A tryptophan on a loop marks one edge of this site on a GNAT family acetyltransferase from Eubacteriales. Beside it runs a helix bearing methionine and phenylalanine, and beyond lie strands and loops rich in charged residues. The binder was a helical miniprotein of 65 residues. All structures and binding outcomes here were predicted by computer, and none was measured.

Target sequence: MENNFNVEYVRVSRKNPELCAEFLNLGYEYMKEVASDWSTEMHNKFLNSILNHQTEDERWLIGLKINDSMVGFSHFKIDRSERIGWGYIMEFYIMPDFRRKGLGRKLYSLIREEFATYEIKDIWLTANKVNGEPFWFSLGFLDSGETEHEMKILTISI

Starting binder: MSIKERLRTILIRFQKNNRSSREKRRKADAIVEILAANASNPEDVLLRIIDADDDDFDDVLREFR

This is the structural model for those sequences.
Amino acid sequence: MENNFNVEYVRVSRKNPELCAEFLNLGYEYMKEVASDWSTEMHNKFLNSILNHQTEDERWLIGLKINDSMVGFSHFKIDRSERIGWGYIMEFYIMPDFRRKGLGRKLYSLIREEFATYEIKDIWLTANKVNGEPFWFSLGFLDSGETEHEMKILTISI
Amino acid sequence: MSIKERLRTILIRFQKNNRSSREKRRKADAIVEILAANASNPEDVLLRIIDADDDDFDDVLREFR
């Protein structure tokens, strides 16, 4: 059982400026972890690009909130360009202080349920060798044997 | 990390975020090579084009040829 957190999920788009501001603030911390050698201007442009794409169908930016504070998010879509018809998890983040409390598994469960409503059979993502792999393996993802820019491509059938 | 590797990583991450065609992804390597070799501030040029359409990519490639 999760530790009595009041967990809420919210879909982020520019229709709700307050959620966008929360996402951008949290996203900046995320970019420091995953793209530390990028400029701040490039971080900002990337996060705003995510928001701009939320007008597309089959694409989601979901925030995870605990007691009215956003503590994680995921950007995912149905892939129509590389692994056509697969679910694709592009960004996935839980704040460090909220890790190892089952929140990542809960967020993934939401993503998996969303994909299931579209009859998606397979999900893919890239994970780096330093962060993320043990978490995804614990969820049943498998090493596909392929890499992209030294990141393993992991897959799961659902 | 080299400038070339950083430019490639940035461009690829944006293209996966976008609805990139396979041709646009193939052009990413060419763009990185041209910017690394020719632009005085390649990250600023990359900032102009990272959400661009394929036609805008061709315009940037012509600018540096």

Each variant was built on, and compared with, the best design so far, called the parent.

## Variant 1

L47A ranked worse. Leu47, on the binder's third helix, had rested against the target's Glu41, Met42 and Lys45. Alanine was probably too short to cover that surface, and the variant could not be placed confidently.

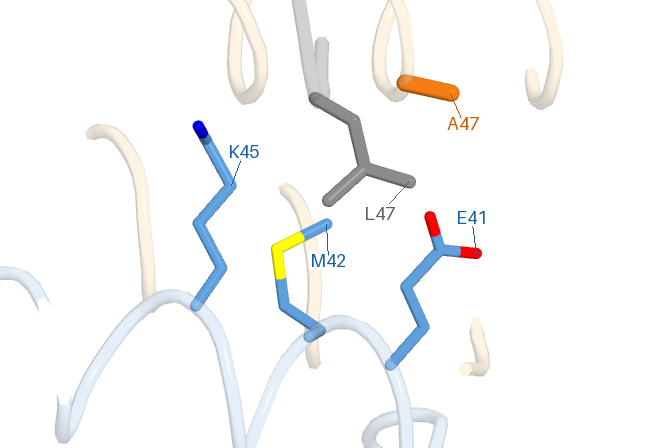
L47A laid onto the parent's pose near Glu41, Met42 and Lys45, with the old side chain gray, the new one orange and target residues blue. Only one of the repeated predictions is pictured each time, with dashes for its possible hydrogen bonds; the discussion ignores those that don't recur across predictions.

## Variant 2

R13G, L47I, I50W and D51F came out behind in the prediction. Arg13, on the binder's first helix, had paired with the target's Glu91, hydrogen-bonded to Tyr30 and lain against Trp38 and Phe46. Glycine offers none of this, but three swaps also reshaped the face toward the target's Lys45, and the pose was too uncertain to separate their effects.

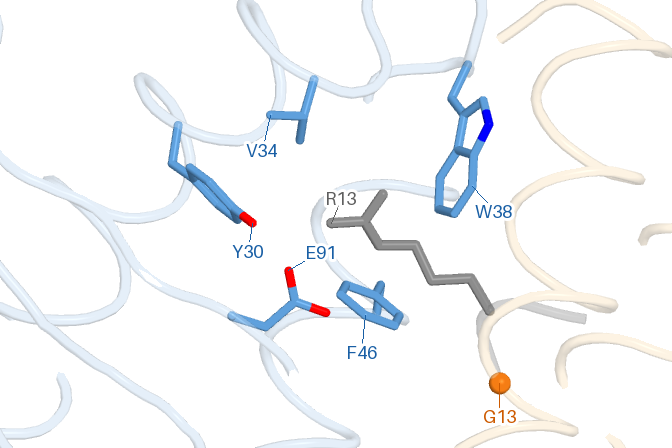
R13G laid onto the parent's pose, with the target's Tyr30, Trp38, Phe46 and Glu91.

## Variant 3

K16R, N17L and N18E gave a far better predicted binder, which became the parent. At the end of the first helix, Arg16 kept lysine's salt bridge to the target's Glu148 and contact with Tyr88, while also reaching Glu82 and Trp124. Leu17 stayed on the target's Phe46 and added Ser49, plus a backbone hydrogen bond to His53. Glu18 gave up asparagine's hold on that histidine. Broader packing plausibly helped, though no swap was tested alone.

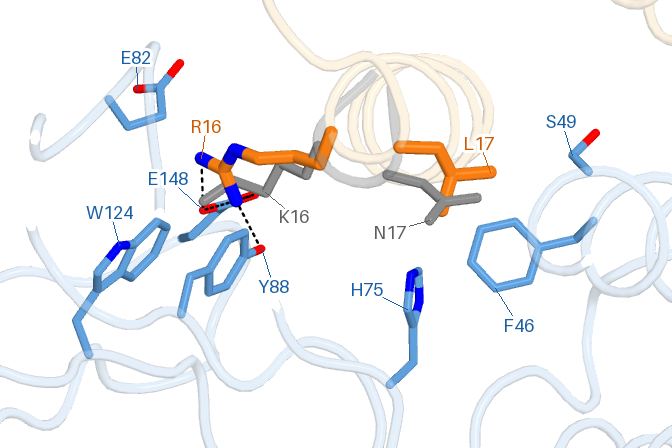
N17L and K16R among the target's Phe46, Ser49, Glu82, Tyr88, Trp124 and Glu148.

## Variant 4

With T9E, R22P and R25L, the design ranked much worse and had no reliable pose. On the binder's second helix, Arg22 had hydrogen-bonded to the backbone of the target's Ser81, and Arg25 had paired with Glu82. Proline may have disturbed that helix, or glutamate at 9 may have suited the target's nearby His149 poorly.

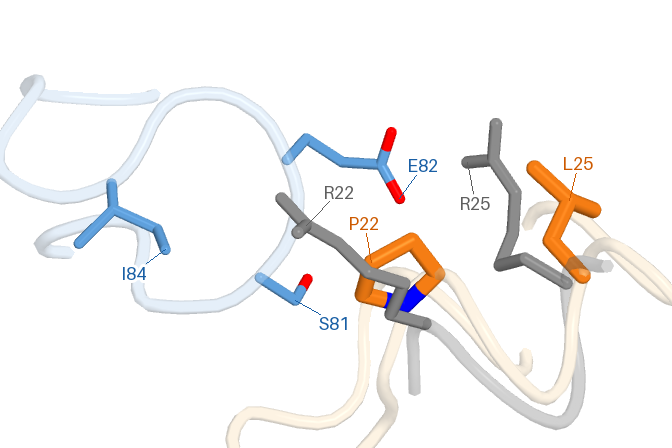
R22P and R25L laid onto the parent's pose beside the target's Ser81, Glu82 and Ile84.

## Variant 5

R16N, R22G, R25L and D51N were predicted to bind far worse. Together they removed the charges that had paired with the target's Glu148, Glu82 and Lys45. Asparagine at 16 also lacked arginine's reach toward the target's Tyr88 and Trp124, a plausible cost, although no dependable pose emerged.

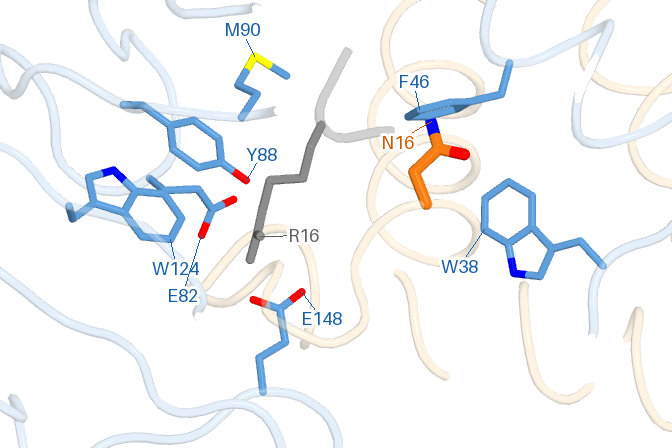
R16N laid onto the parent's pose, facing the target's Glu82, Tyr88, Trp124 and Glu148.

## Variant 6

I10M alone was a poorer predicted binder. Isoleucine, on the first helix, had touched the target's Trp38, and the longer methionine reached Met42 too. Elsewhere, binder Arg13 regained a hydrogen bond to the target's Tyr30, but Arg16 left Trp124 and Arg19 lost Asp57 and Glu58. Those distant losses may have outweighed the gains.

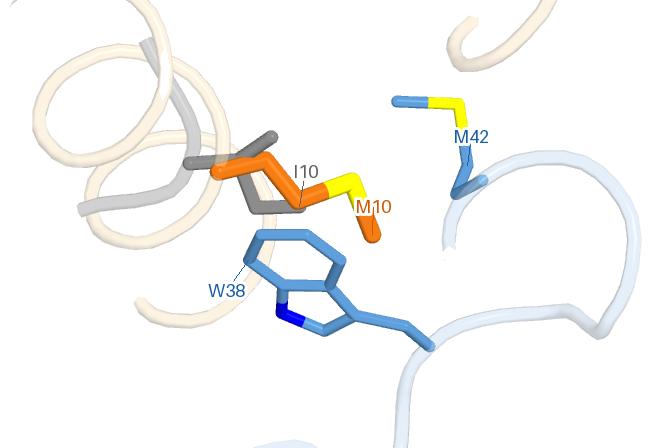
I10M against the target's Trp38 and Met42.

## Variant 7

F14S, E43T, L47K and I50Y fell far behind in the prediction, with no trustworthy placement. The binder's Phe14 had nestled among the target's Trp38, Met42, Lys45 and Phe46. Serine would leave that space unfilled, while lysine at 47 would bring a like charge toward the target's Lys45. Either could have hurt.

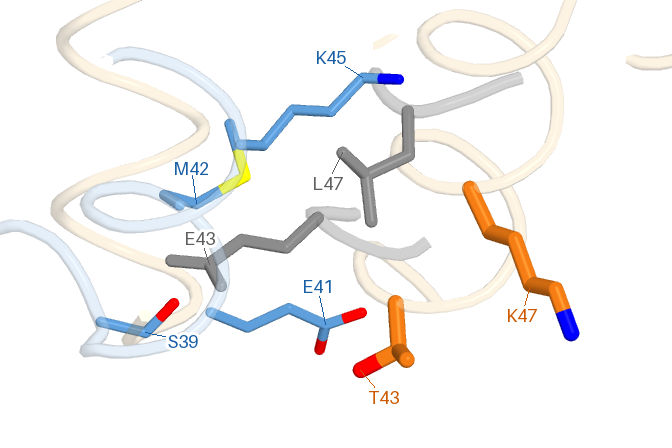
L47K and E43T laid onto the parent's pose by the target's Ser39, Glu41, Met42 and Lys45.

## Variant 8

F14Y, R22G, I50L and D51E also ranked far worse, and the pose was uncertain. Tyrosine kept the ring at 14 but added a hydroxyl, perhaps unwelcome near the target's Met42 and Phe46. Glycine at 22, however, removed the side chain that had bonded to the target's Ser81 and could have loosened the second helix.

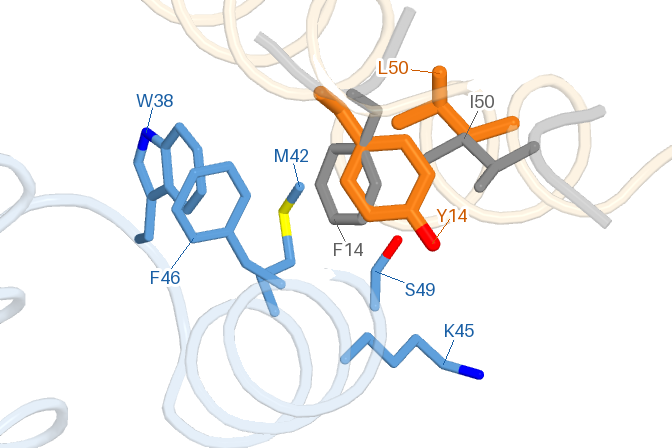
F14Y and I50L beside the target's Trp38, Met42, Lys45, Phe46 and Ser49.

## Variant 9

T9I, I10M, Q15L and R19P came out ahead in the prediction and were carried forward. Ile9 settled on the target's His149, which threonine had only grazed, and Met10 spanned Trp38 and Met42. Leu15 made no lasting target contact. In the binder's loop, Pro19 traded arginine's bonds to the target's Asp57 and Glu58 for packing on Glu56, ending a close approach to the like-charged Arg80. Since I10M had lost on its own, the gain apparently needed at least one of its companions.

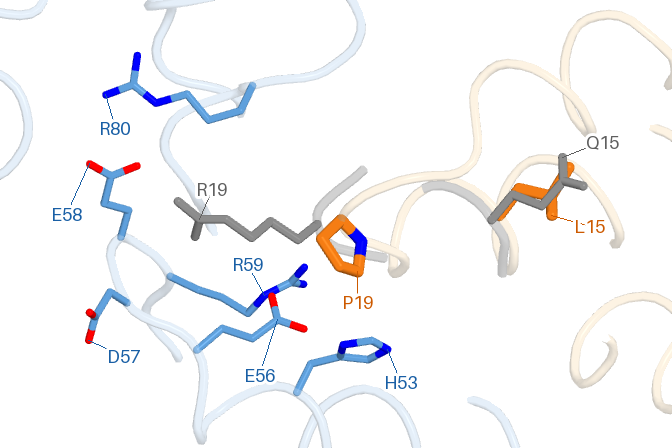
R19P and Q15L, with the target's Glu56, Asp57, Glu58 and Arg80.

## Variant 10

E5D, M10G and E43Q made a far poorer predicted binder. Asp5 remained near the target's like-charged Glu150, and Gln43 exchanged hydrogen bonds with Ser39 for one to the Asp37 backbone. Gly10 lost the target's Met42 and scarcely reached Trp38, which binder Arg13 also left. Thinner packing around the tryptophan seemed the likeliest cause.

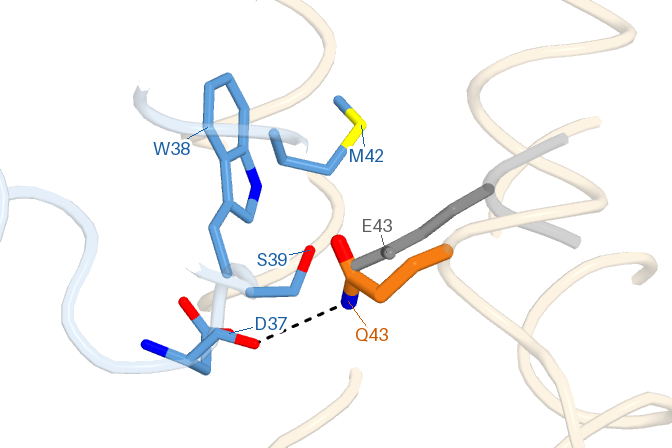
E43Q near the target's Asp37, Trp38, Ser39 and Met42.

## Variant 11

R16W, E18P, R22Y and E43F were predicted to bind much worse, and no pose was convincing. Tryptophan at 16 could not replace arginine's salt bridges to the target's Glu82 and Glu148, nor could phenylalanine at 43 supply the side-chain hydrogen bonds to Ser39. Proline at 18 may also have strained the binder's loop.

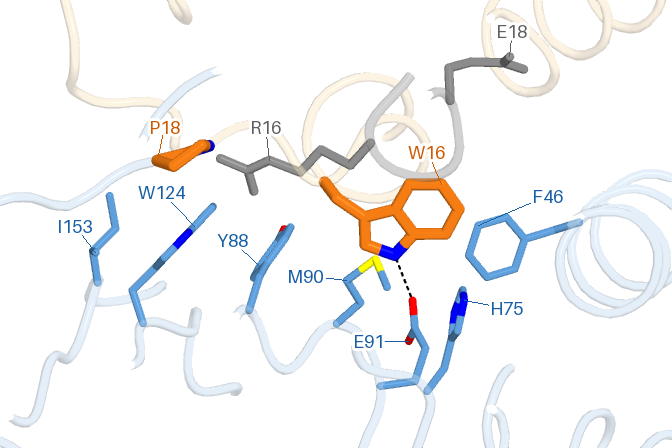
R16W and E18P, with the target's Phe46, His75, Tyr88 and Trp124.

## Variant 12

For E5Y, R16V and R25S, the ranking was far worse. Both binder arginines that had paired with the target's Glu82 were gone, and valine was too short to mimic Arg16 along Tyr88 and Trp124. Without a firm pose, the contribution of Tyr5 stayed unclear.

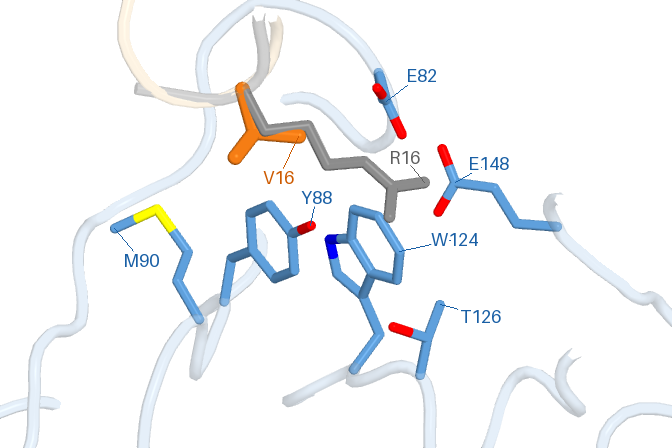
R16V facing the target's Glu82, Tyr88, Trp124 and Glu148.

## Variant 13

R6K, I12R and E18G finished behind the parent in the prediction. Early in the first helix, Arg6 had held the target's Asp37 by a salt bridge and a hydrogen bond to its backbone, whereas lysine hardly touched it. Arg12 gained a salt bridge to the target's Glu148, and Gly18 made only glancing contacts. The new ion pair apparently did not repay the losses, which included binder Arg16's contact with the target's Trp124.

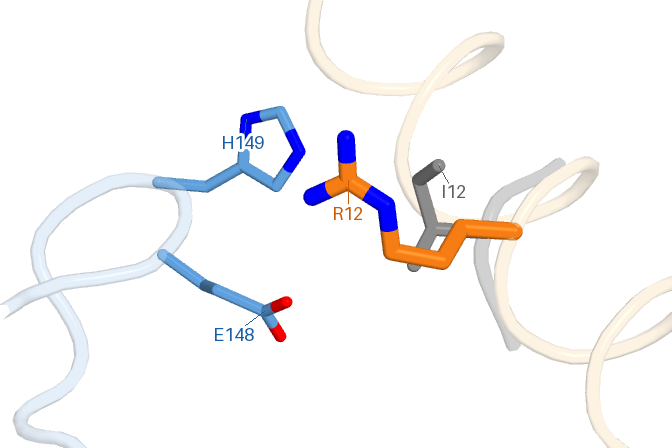
I12R beside the target's Glu148 and His149.

## Variant 14

R6K, M10L, R13L and R16T ranked far worse, leaving the pose in doubt. The first helix lost three arginines that had bridged to the target's Asp37, Glu91, Glu82 and Glu148. Leucine at 13 might still have packed against the target's Trp38 and Phe46, but it had no charge to offer.

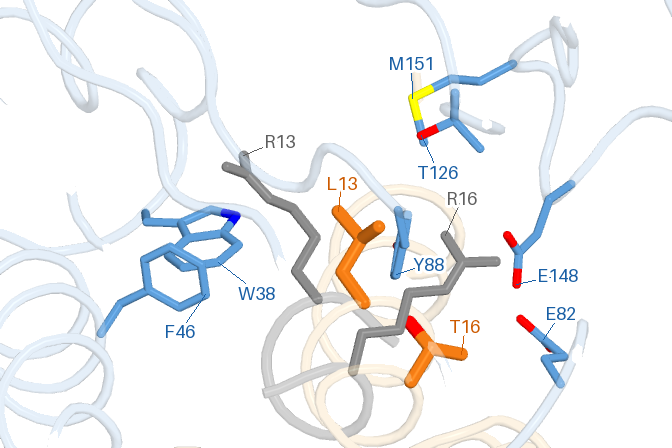
R16T and R13L laid onto the parent's pose near the target's Trp38, Phe46, Glu82 and Glu148.

## Variant 15

R25L by itself was predicted to bind far better and became the parent. Leucine gave up the salt bridge to the target's Glu82 but still packed against it, while binder Arg16 kept its own bridge there. Binder Ser21 gained a hydrogen bond to the target's Ser81, Leu17 recovered its backbone bond to His53, and Glu5 moved from Glu150 onto His149, although Arg16 slipped off Trp124. Perhaps one arginine sufficed at Glu82, and shedding the second let the binder settle. The earlier losses involving R25L may therefore have reflected the accompanying swaps or the older parent.

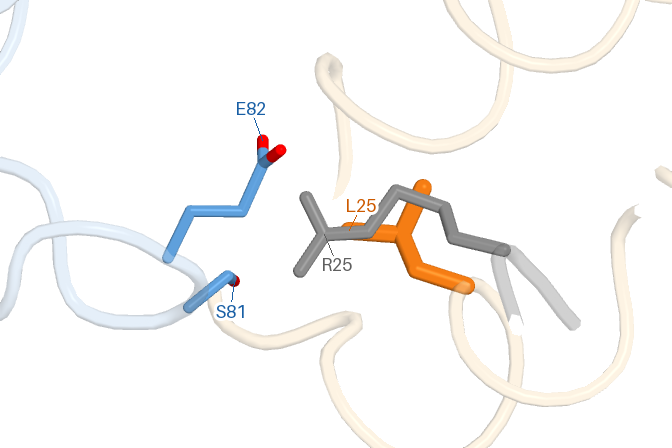
R25L next to the target's Ser81 and Glu82.

## Variant 16

S20D, R22S and D58E ranked about level with the parent, which was retained. Binder position 20 still only brushed the target's Arg80 and Ser81, and 58 had no steady contact. Ser22 packed on the target's Ser81 as arginine had, suggesting that a positive charge was dispensable there.

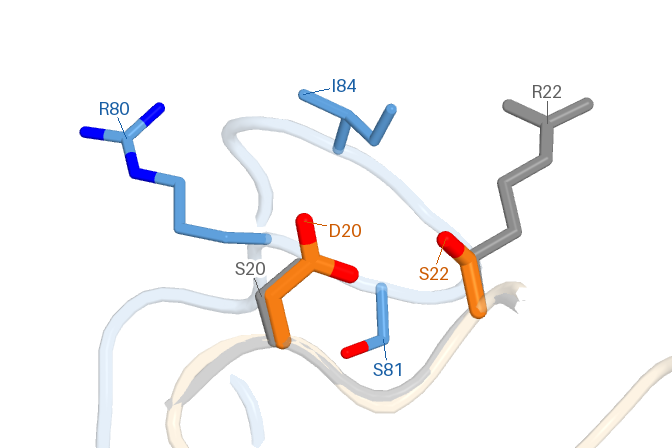
R22S and S20D by the target's Arg80, Ser81 and Ile84.

## Variant 17

R6E, P19A, R22I and L25I came out far behind in the prediction, with no secure pose. Glu6 put a negative charge where arginine had paired with the target's Asp37, making repulsion a reasonable suspect. The other swaps altered residues that had packed on the target's Glu56, Ser81 and Glu82, and could have contributed.

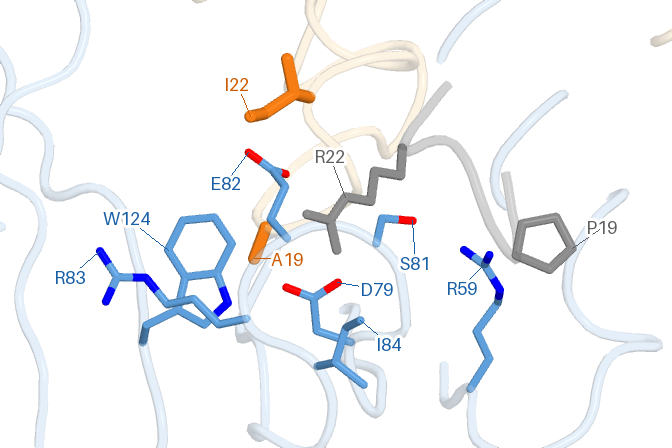
R22I and P19A laid onto the parent's pose near the target's Arg59, Ser81, Glu82 and Ile84.

## The overall best

Variant 15 was the best design, ranking far better than the start with a confidently predicted interface. It carried T9I, I10M, Q15L, K16R, N17L, N18E, R19P and R25L.

Final binder: MSIKERLRIMLIRFLRLEPSSREKLRKADAIVEILAANASNPEDVLLRIIDADDDDFDDVLREFR

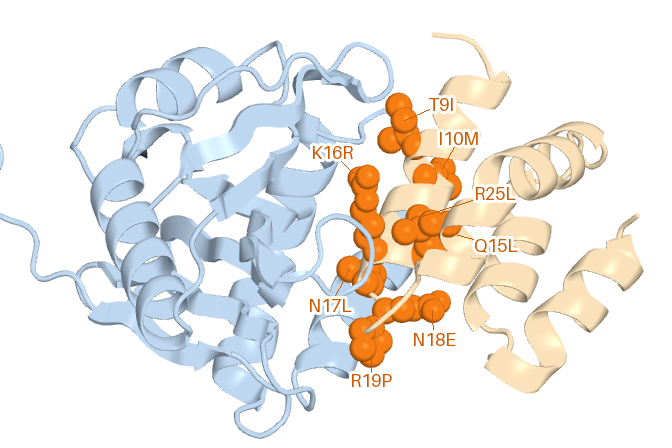
The final complex, with the target pale blue, the binder pale orange and side chains changed from the start as orange spheres.

## What the target wants

The predictions favored substantial nonpolar side chains over the target's Trp38, Met42, Lys45 and Phe46, supplied by binder Met10, Phe14, Leu17 and Leu47. Around that core they favored arginines at binder positions 6, 13 and 16, facing the target's Asp37, Glu91 and the Glu82 and Glu148 pair respectively. Leucine was preferred to arginine at 25, while Ile9 on the target's His149 and Pro19 on Glu56 arrived together in a winning variant.

The predictions disfavored variants that shrank binder positions 10, 14 or 47, replaced those three arginines, or put glycine or proline at 22. Most of these lessons came from combined swaps, and only L47A, I10M and R25L were tested singly. Those last two cautioned against judging by local contacts: an added contact ranked worse, and a surrendered salt bridge ranked far better.